Designing an antibody against prefoldin subunit beta

The target is prefoldin subunit beta, part of a chaperone that escorts unfolded proteins. Its sequence, possibly just one domain, is: MNTEQQIQTLMLQKQNVQMQLAEVENALNELKSTKDDVYEIVGTIMVKKSKDELMSKLKDKQEILNLRLSRIEKQLDKLNKELEK

The binder is an antibody Fv with heavy and light chains, starting as: VH: EVQLQESGPSLVKPSQTLSLTCSVTGDSDSDDMWSWIRKFPGNKLEYMGYIDEDGDAYYHPSLKSRISITRDTSKNQYYLQLNSVTTEDTATYYCARFIRPYWGQGTSVTVSS VL: DIVLTQSPATLSVTPGDSVSLSCRASQSTSDYLHWYQQKSHESPRLLIKYAGLLTSGIPSRFSGSGSGTDFTLSINSVETEDFGMYFCQQSSRGPFTFGGGTKLEIK

In silico complex, binder last:
Amino acid sequence: MNTEQQIQTLMLQKQNVQMQLAEVENALNELKSTKDDVYEIVGTIMVKKSKDELMSKLKDKQEILNLRLSRIEKQLDKLNKELEK
Amino acid sequence: EVQLQESGPSLVKPSQTLSLTCSVTGDSDSDDMWSWIRKFPGNKLEYMGYIDEDGDAYYHPSLKSRISITRDTSKNQYYLQLNSVTTEDTATYYCARFIRPYWGQGTSVTVSS
Amino acid sequence: DIVLTQSPATLSVTPGDSVSLSCRASQSTSDYLHWYQQKSHESPRLLIKYAGLLTSGIPSRFSGSGSGTDFTLSINSVETEDFGMYFCQQSSRGPFTFGGGTKLEIK
């Protein structure tokens, strides 16, 4: 795969990670403001969960996605510098 | 449930390479990431680095030139190598899961002539 | 690097007292600040994640508060098993860092 193709692949991965981050942010905002019971879908069933437990799981996912985004951005910067040469 | 066990030498001479193994048993997730942390005499903790789900490692900048974190997924083992050790590397070394941390018992390593 | 400063360095209390431990960050950590307990001859145990989220199995007498740069771990009515070291840790920005710790000891 040439450098331009590698950049295109990473840009698509970046867009996917950014979309997932937006979804997590929206879920965290809804969870913070809700007064209703909260549930997690586990396979084909819905299980009642504590707000704190779901907040923790969403924060974990956010942390992982931010790390992935940082790695992709660093690699894109490196590859873009290669194209400038 | 996940269990972690550190193993390796308890005594290493200056200038040698410290090699430690973290053995992971129980229900691990293929997406888990694994960390190495050490505690110096005097209760100071240092986060040395971690290895992600793809096998890429990330290191503390002060260790970057002499640290290596690797894995063998077939054995569910994670490895720490620290080159060119000095007496200042004397510490208790822990492995831990990166997210929802579960720490091993730690292994004490002394660097001495 | 984000420097975490814990105070006090030592806190001497009688069982039943309520206490607060401070952690101050040199830069904002948002709420990516976590609290650990370490007793003598034991591994660190996670108490609080993301500033205020209590870990499963940790007694409700533990609570966390704060955001950004100023964080507090509170223990309501200290029990004898609570004596030991307490560390804060940030995961907002690499390299991840720990505070210097607060020793909670019997008066």

The site is a helical stretch of the target, where charged residues surround the nonpolar Ile64 and Leu67. Numbering runs sequentially along each chain. Binder residues are marked heavy or light, and all others belong to the target. Every structure and outcome here is computed, not measured.

1. Q: Heavy Asp52, in CDR-H2, forms a salt bridge with Arg71. If we swap in D52E, does the binder hold the target any differently?

A: Not really; predicted binding is unchanged. Glutamate keeps the bridge, so the site seems to tolerate a longer acid. The starting design stays.

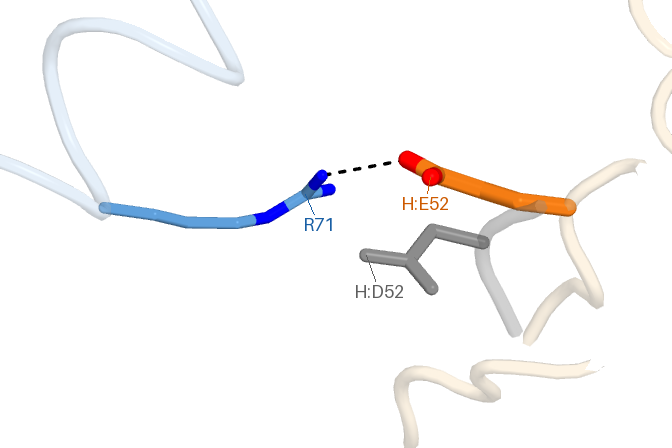
Heavy D52E beside Arg71, with the old side chain gray, the new one orange and target residues blue. Each close-up shows one of several predicted models, with close polar atoms joined by dashes; the text goes by what most predictions agree on, which may be fewer bonds.

2. Q: Light Thr55, in CDR-L2, has no steady target contact. Would T55Q give a firmer hold?

A: No, about as firm in the prediction. Glutamine makes no steady contact either. Heavy Arg100 loses its salt bridge to Asp60 at no apparent cost.

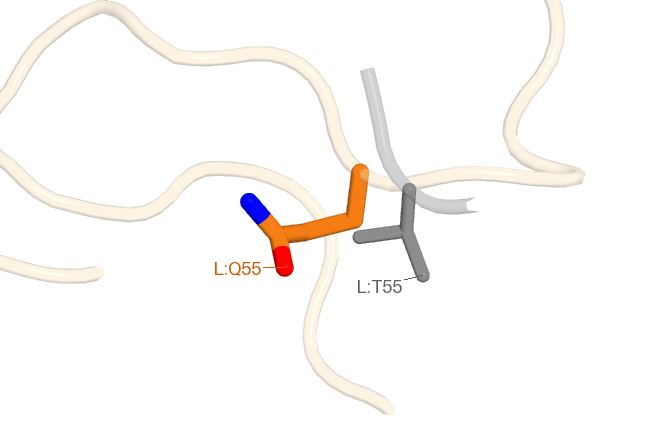
Light T55Q, with no target residue near enough to draw.

3. Q: Heavy Asp52 pairs with Arg71, while light Tyr50, in CDR-L2, lies against Lys59 and Asp60 and hydrogen-bonds to Asp60 and Glu63. Would heavy D52W with light Y50Q outcompete the best design so far?

A: Plausibly not; they are modelled as evenly matched. The pose shifts, and the tryptophan covers Leu67, Arg68 and Arg71. The glutamine hydrogen-bonds to Glu63 and the Lys59 backbone, perhaps replacing part of the tyrosine's work.

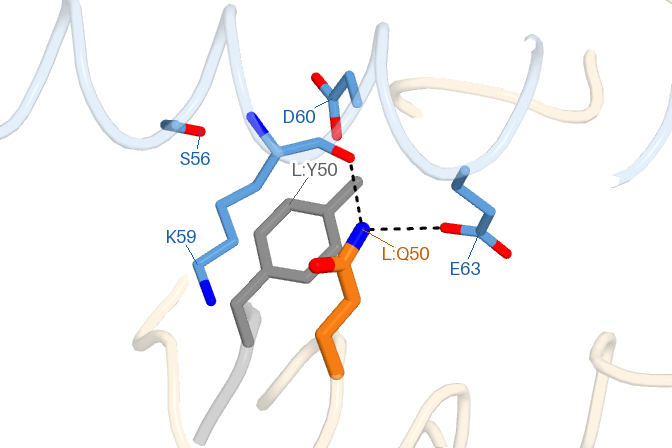
Light Y50Q with Ser56, Lys59, Asp60 and Glu63.

4. Q: Heavy Tyr58 rests on and hydrogen-bonds to Arg71; light Tyr32, in CDR-L1, hydrogen-bonds to Gln62 and touches Glu63. Do heavy Y58I and light Y32S change the hold?

A: Not really, by prediction. Neither replacement keeps a steady contact, suggesting that both rings are dispensable.

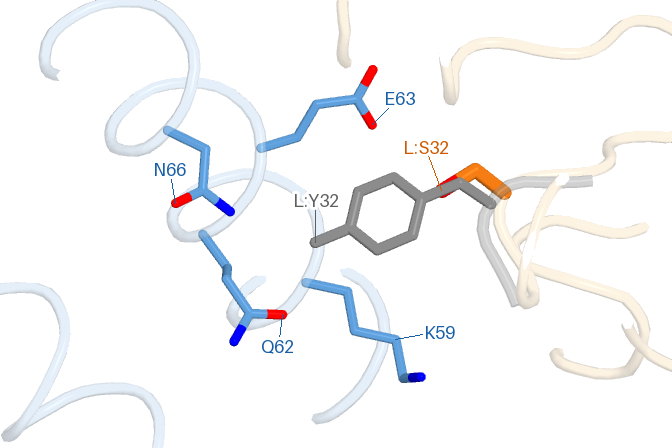
Light Y32S with Lys59, Gln62, Glu63 and Asn66.

5. Q: Heavy Tyr50, in CDR-H2, only grazes Leu67 and Arg71. Would Y50M hold more firmly?

A: No, the expected hold is similar. Flexible, nonpolar methionine settles against Leu67 and heavy Asp56 pairs with Arg71, but without a net gain.

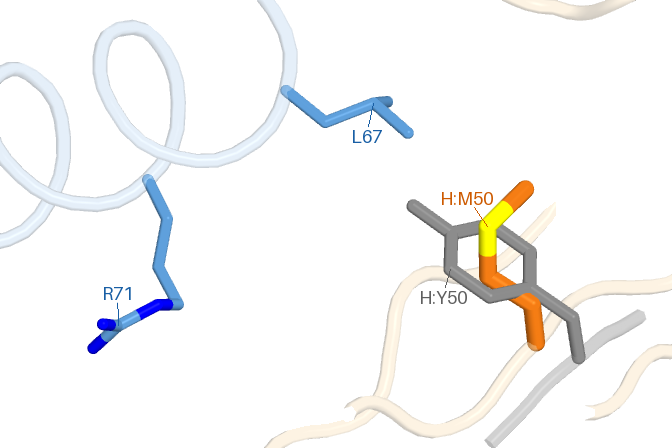
Heavy Y50M with Leu67 and Arg71.

6. Q: Heavy Asp52 bridges to Arg71, and light Tyr50 touches Lys59, Asp60 and Glu63. Would heavy D52N with light Y50G outcompete the best design so far?

A: No, it is predicted to lose badly, and no reliable pose emerges. Removing a charge and an entire side chain may leave too little to anchor the binder, though their effects cannot be separated.

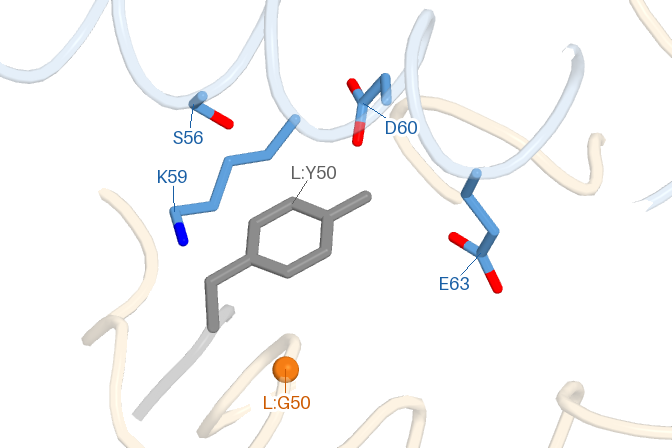
Light Y50G with Ser56, Lys59, Asp60 and Glu63.

7. Q: Light Tyr50 hydrogen-bonds to Asp60 and Glu63. If we swap in Y50A alone, does the hold change?

A: Yes, predicted binding weakens. Alanine touches only Lys59, and light Asp31 loses its bridge to that lysine. This position probably needs reach and a hydrogen-bonding group, which tyrosine and glutamine both offer.

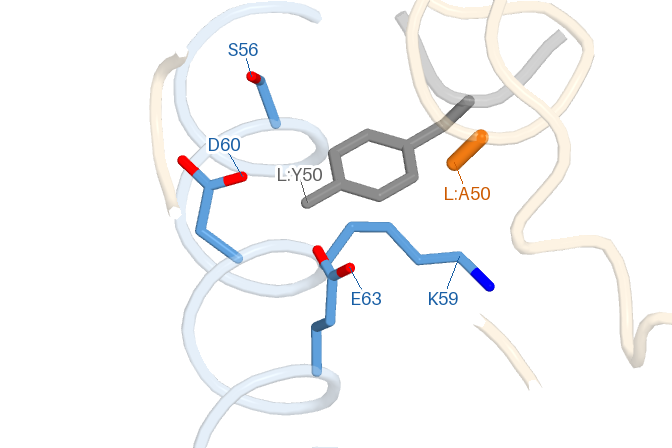
Light Y50A with Ser56, Lys59, Asp60 and Glu63.

8. Q: Light Tyr32 contacts Gln62 and Glu63. Would Y32W hold more firmly?

A: No, the computed hold is about the same. Tryptophan lies against both residues without the hydrogen bond to Gln62, which seems to matter little.

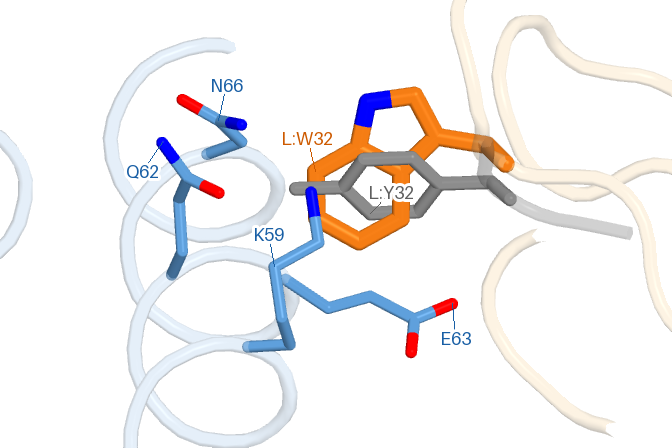
Light Y32W with Lys59, Gln62, Glu63 and Asn66.

9. Q: Light Asp31, in CDR-L1, forms a salt bridge with Lys59, which light Tyr50 also touches. Would light D31T with light Y50N outcompete the best design so far?

A: No, it is expected to fall far behind. The binder has no dependable pose. Threonine lacks the charge and asparagine may be too short to stand in for tyrosine; either or both could be responsible.

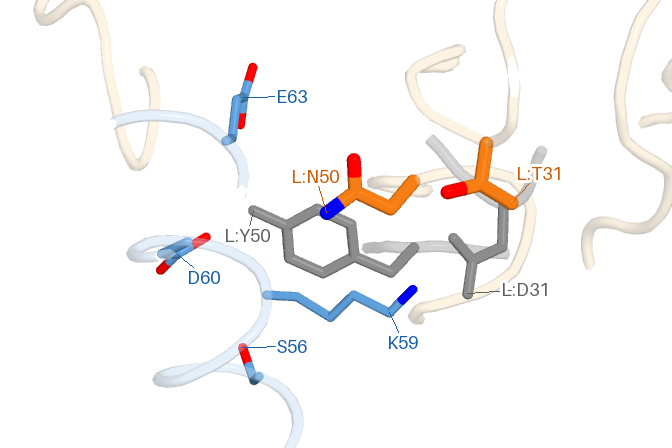
Light Y50N and D31T with Ser56, Lys59, Asp60 and Glu63.

10. Q: Light Tyr32 sits against Glu63 and hydrogen-bonds to Gln62. Does Y32L alter the hold?

A: Not really; the prediction stays level. Leucine makes no steady contact, so this position appears permissive. The starting design is still the best design so far.

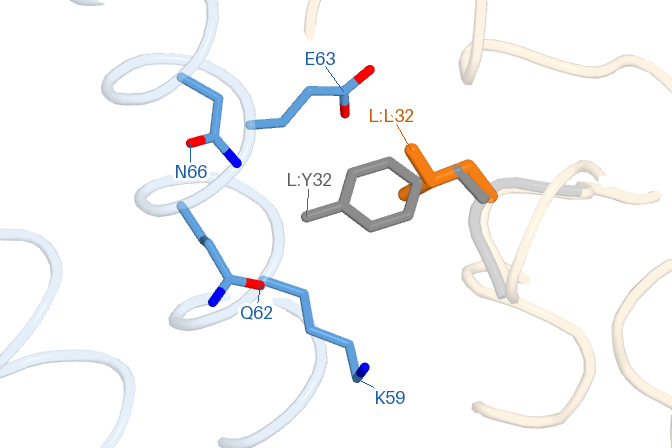
Light Y32L with Lys59, Gln62, Glu63 and Asn66.

11. Q: Light Phe96, in CDR-L3, rests against Leu67. Would F96Y hold more firmly?

A: Yes, more firmly in the prediction, and the substitution is carried forward. Tyrosine only brushes Glu63 and Leu67, which does not explain the gain. The benefit may be indirect: heavy Asp31 now pairs with Lys61, heavy Asp32 meets Ile64, and heavy Ile99 reaches Glu63.

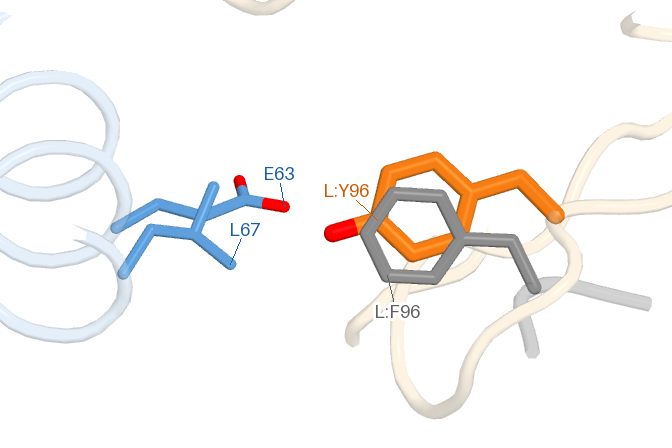
Light F96Y with Glu63 and Leu67.

12. Q: Heavy Asp31, in CDR-H1, now bridges to Lys61. Would heavy D31S outcompete the best design so far?

A: No, it is predicted to lose by a wide margin. Serine makes no steady contact, and heavy Asp32 leaves Ile64. A small, neutral side chain may offer nothing to hold this loop against the target.

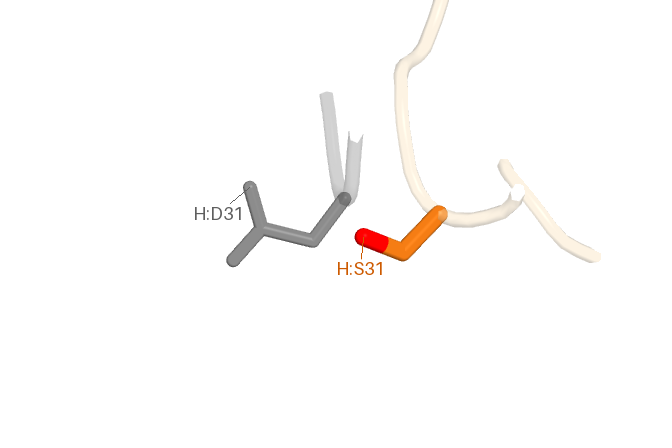
Heavy D31S, with the old binder overlaid on the new pose and no target residue near enough to draw.

13. Q: Heavy Asp32 touches Ile64, and light Asp31 pairs with Lys59. If we swap in heavy D32N and light D31S, does the hold change?

A: Yes, the modelled hold weakens. Neither new residue keeps a steady contact, and the heavy Asp31 bridge to Lys61 also goes. Losing both lysine pairings is a plausible cause, but neither substitution is tested alone.

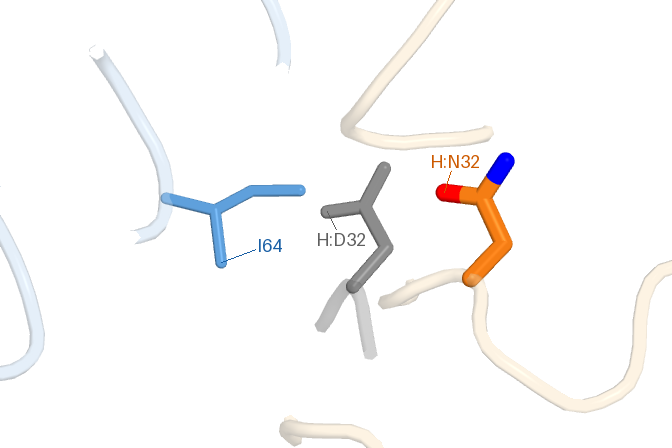
Heavy D32N with Ile64.

14. Q: Heavy Asp31 pairs with Lys61. Would heavy D31Y hold more firmly?

A: No, about as firmly, by prediction. Tyrosine lies along Ile64, Leu67 and Arg68 and hydrogen-bonds to Arg71. Unlike serine, it seems to repay the lost bridge with other contacts, so the charge itself is not essential. The F96Y design stays.

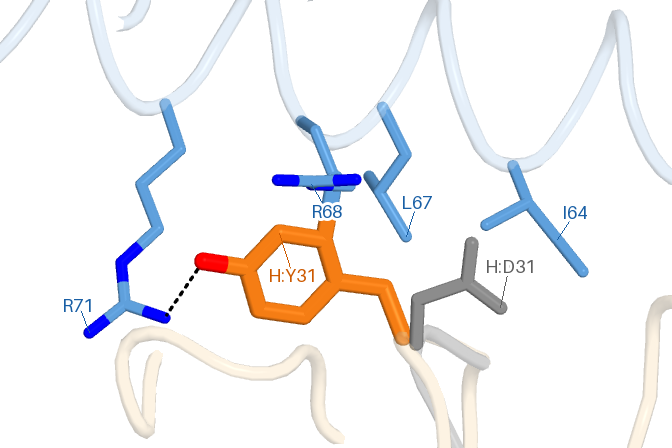
Heavy D31Y with Ile64, Leu67, Arg68 and Arg71, the old binder overlaid on the new pose.

15. Q: Heavy Asp56, in CDR-H2, and light Gly94, in CDR-L3, have no steady target contacts. Would heavy D56Y with light G94L outcompete the best design so far?

A: Yes, it is predicted to, and both are carried forward. The tyrosine lies against Arg71, as aromatic rings often do with arginine, while the leucine grazes Leu67. Heavy Met33 gains Ile64, and heavy Asp54 pairs with Arg68. The added contacts probably help, but neither substitution can take sole credit.

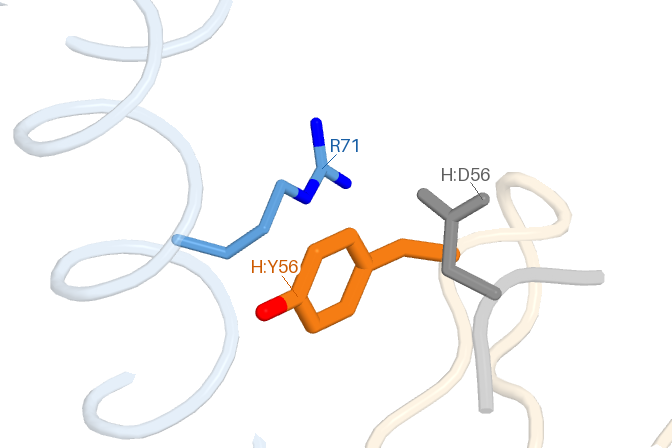
Heavy D56Y with Arg71.

16. Q: Heavy Ile99, in CDR-H3, nestles against Asp60 and Ile64. Does I99Q change the hold?

A: Yes, it loses hold in the prediction. Glutamine keeps both contacts and adds a hydrogen bond to Glu63, yet heavy Met33 and heavy Arg100 come away from Ile64. A nonpolar side chain probably supports this cluster better.

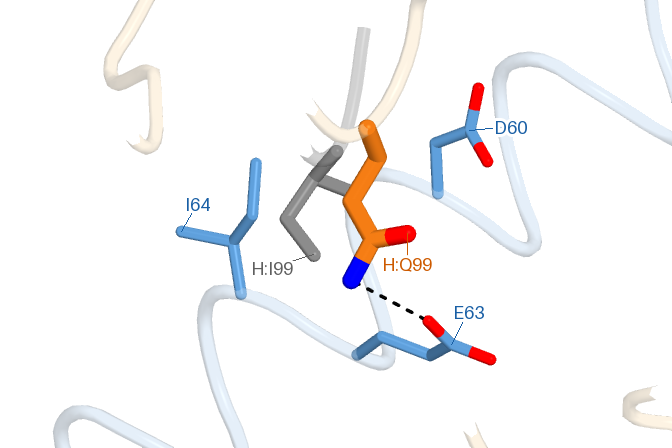
Heavy I99Q with Asp60, Glu63 and Ile64.

17. Q: Heavy Asp32 now only skims Ile64, and heavy Asp52 bridges to Arg71. Would heavy D32N with heavy D52F hold more firmly?

A: No, less firmly, as modelled. Asparagine still skims Ile64, phenylalanine just brushes Ile64 and Arg68, and heavy Asp54 loses its Arg68 bridge. Weaker pairing with the arginines may be the cause, although D32N could contribute.

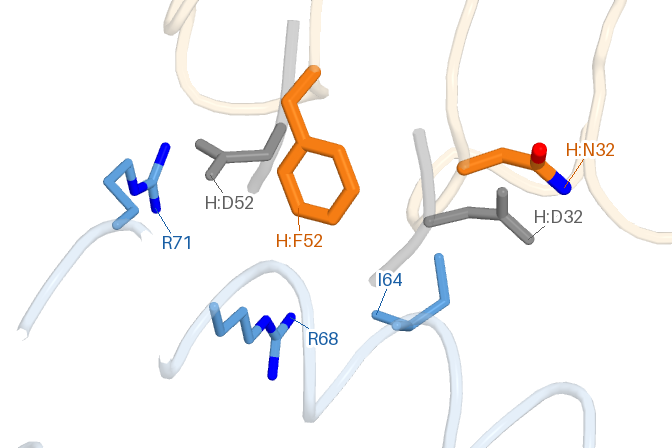
Heavy D52F and D32N with Ile64, Arg68 and Arg71.

The best design overall is design 15, carrying light F96Y, light G94L and heavy D56Y. It has a confidently modelled interface and is predicted to bind far better than the start. Its sequence is: VH: EVQLQESGPSLVKPSQTLSLTCSVTGDSDSDDMWSWIRKFPGNKLEYMGYIDEDGYAYYHPSLKSRISITRDTSKNQYYLQLNSVTTEDTATYYCARFIRPYWGQGTSVTVSS VL: DIVLTQSPATLSVTPGDSVSLSCRASQSTSDYLHWYQQKSHESPRLLIKYAGLLTSGIPSRFSGSGSGTDFTLSINSVETEDFGMYFCQQSSRLPYTFGGGTKLEIK

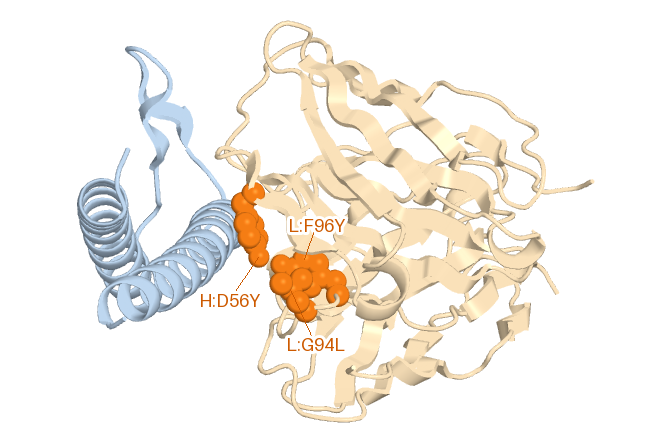
The final complex, with the target pale blue, the binder pale orange and side chains that differ from the start as orange spheres.

The predictions favor a binder that meets each part of the helix with matching chemistry. Arg68 and Arg71 take acids at heavy 52, 53 and 54, with a tyrosine alongside at heavy 56. Ile64 and Leu67 suit nonpolar cover from heavy Met33, joined at Ile64 by heavy Ile99. Around Lys59, Asp60 and Glu63, light 50 needs a long hydrogen-bonding side chain such as tyrosine, supported by light Asp31, light Lys49 and light Ser91. Light Leu53 covers Met55 and Ser56. Tyrosine is preferred to phenylalanine at light 96, while light 32 tolerates variety.

The predictions argue against small residues at light 50, serine at heavy 31, glutamine at heavy 99, and removing the acids that face the target's lysines and arginines without supplying other contacts.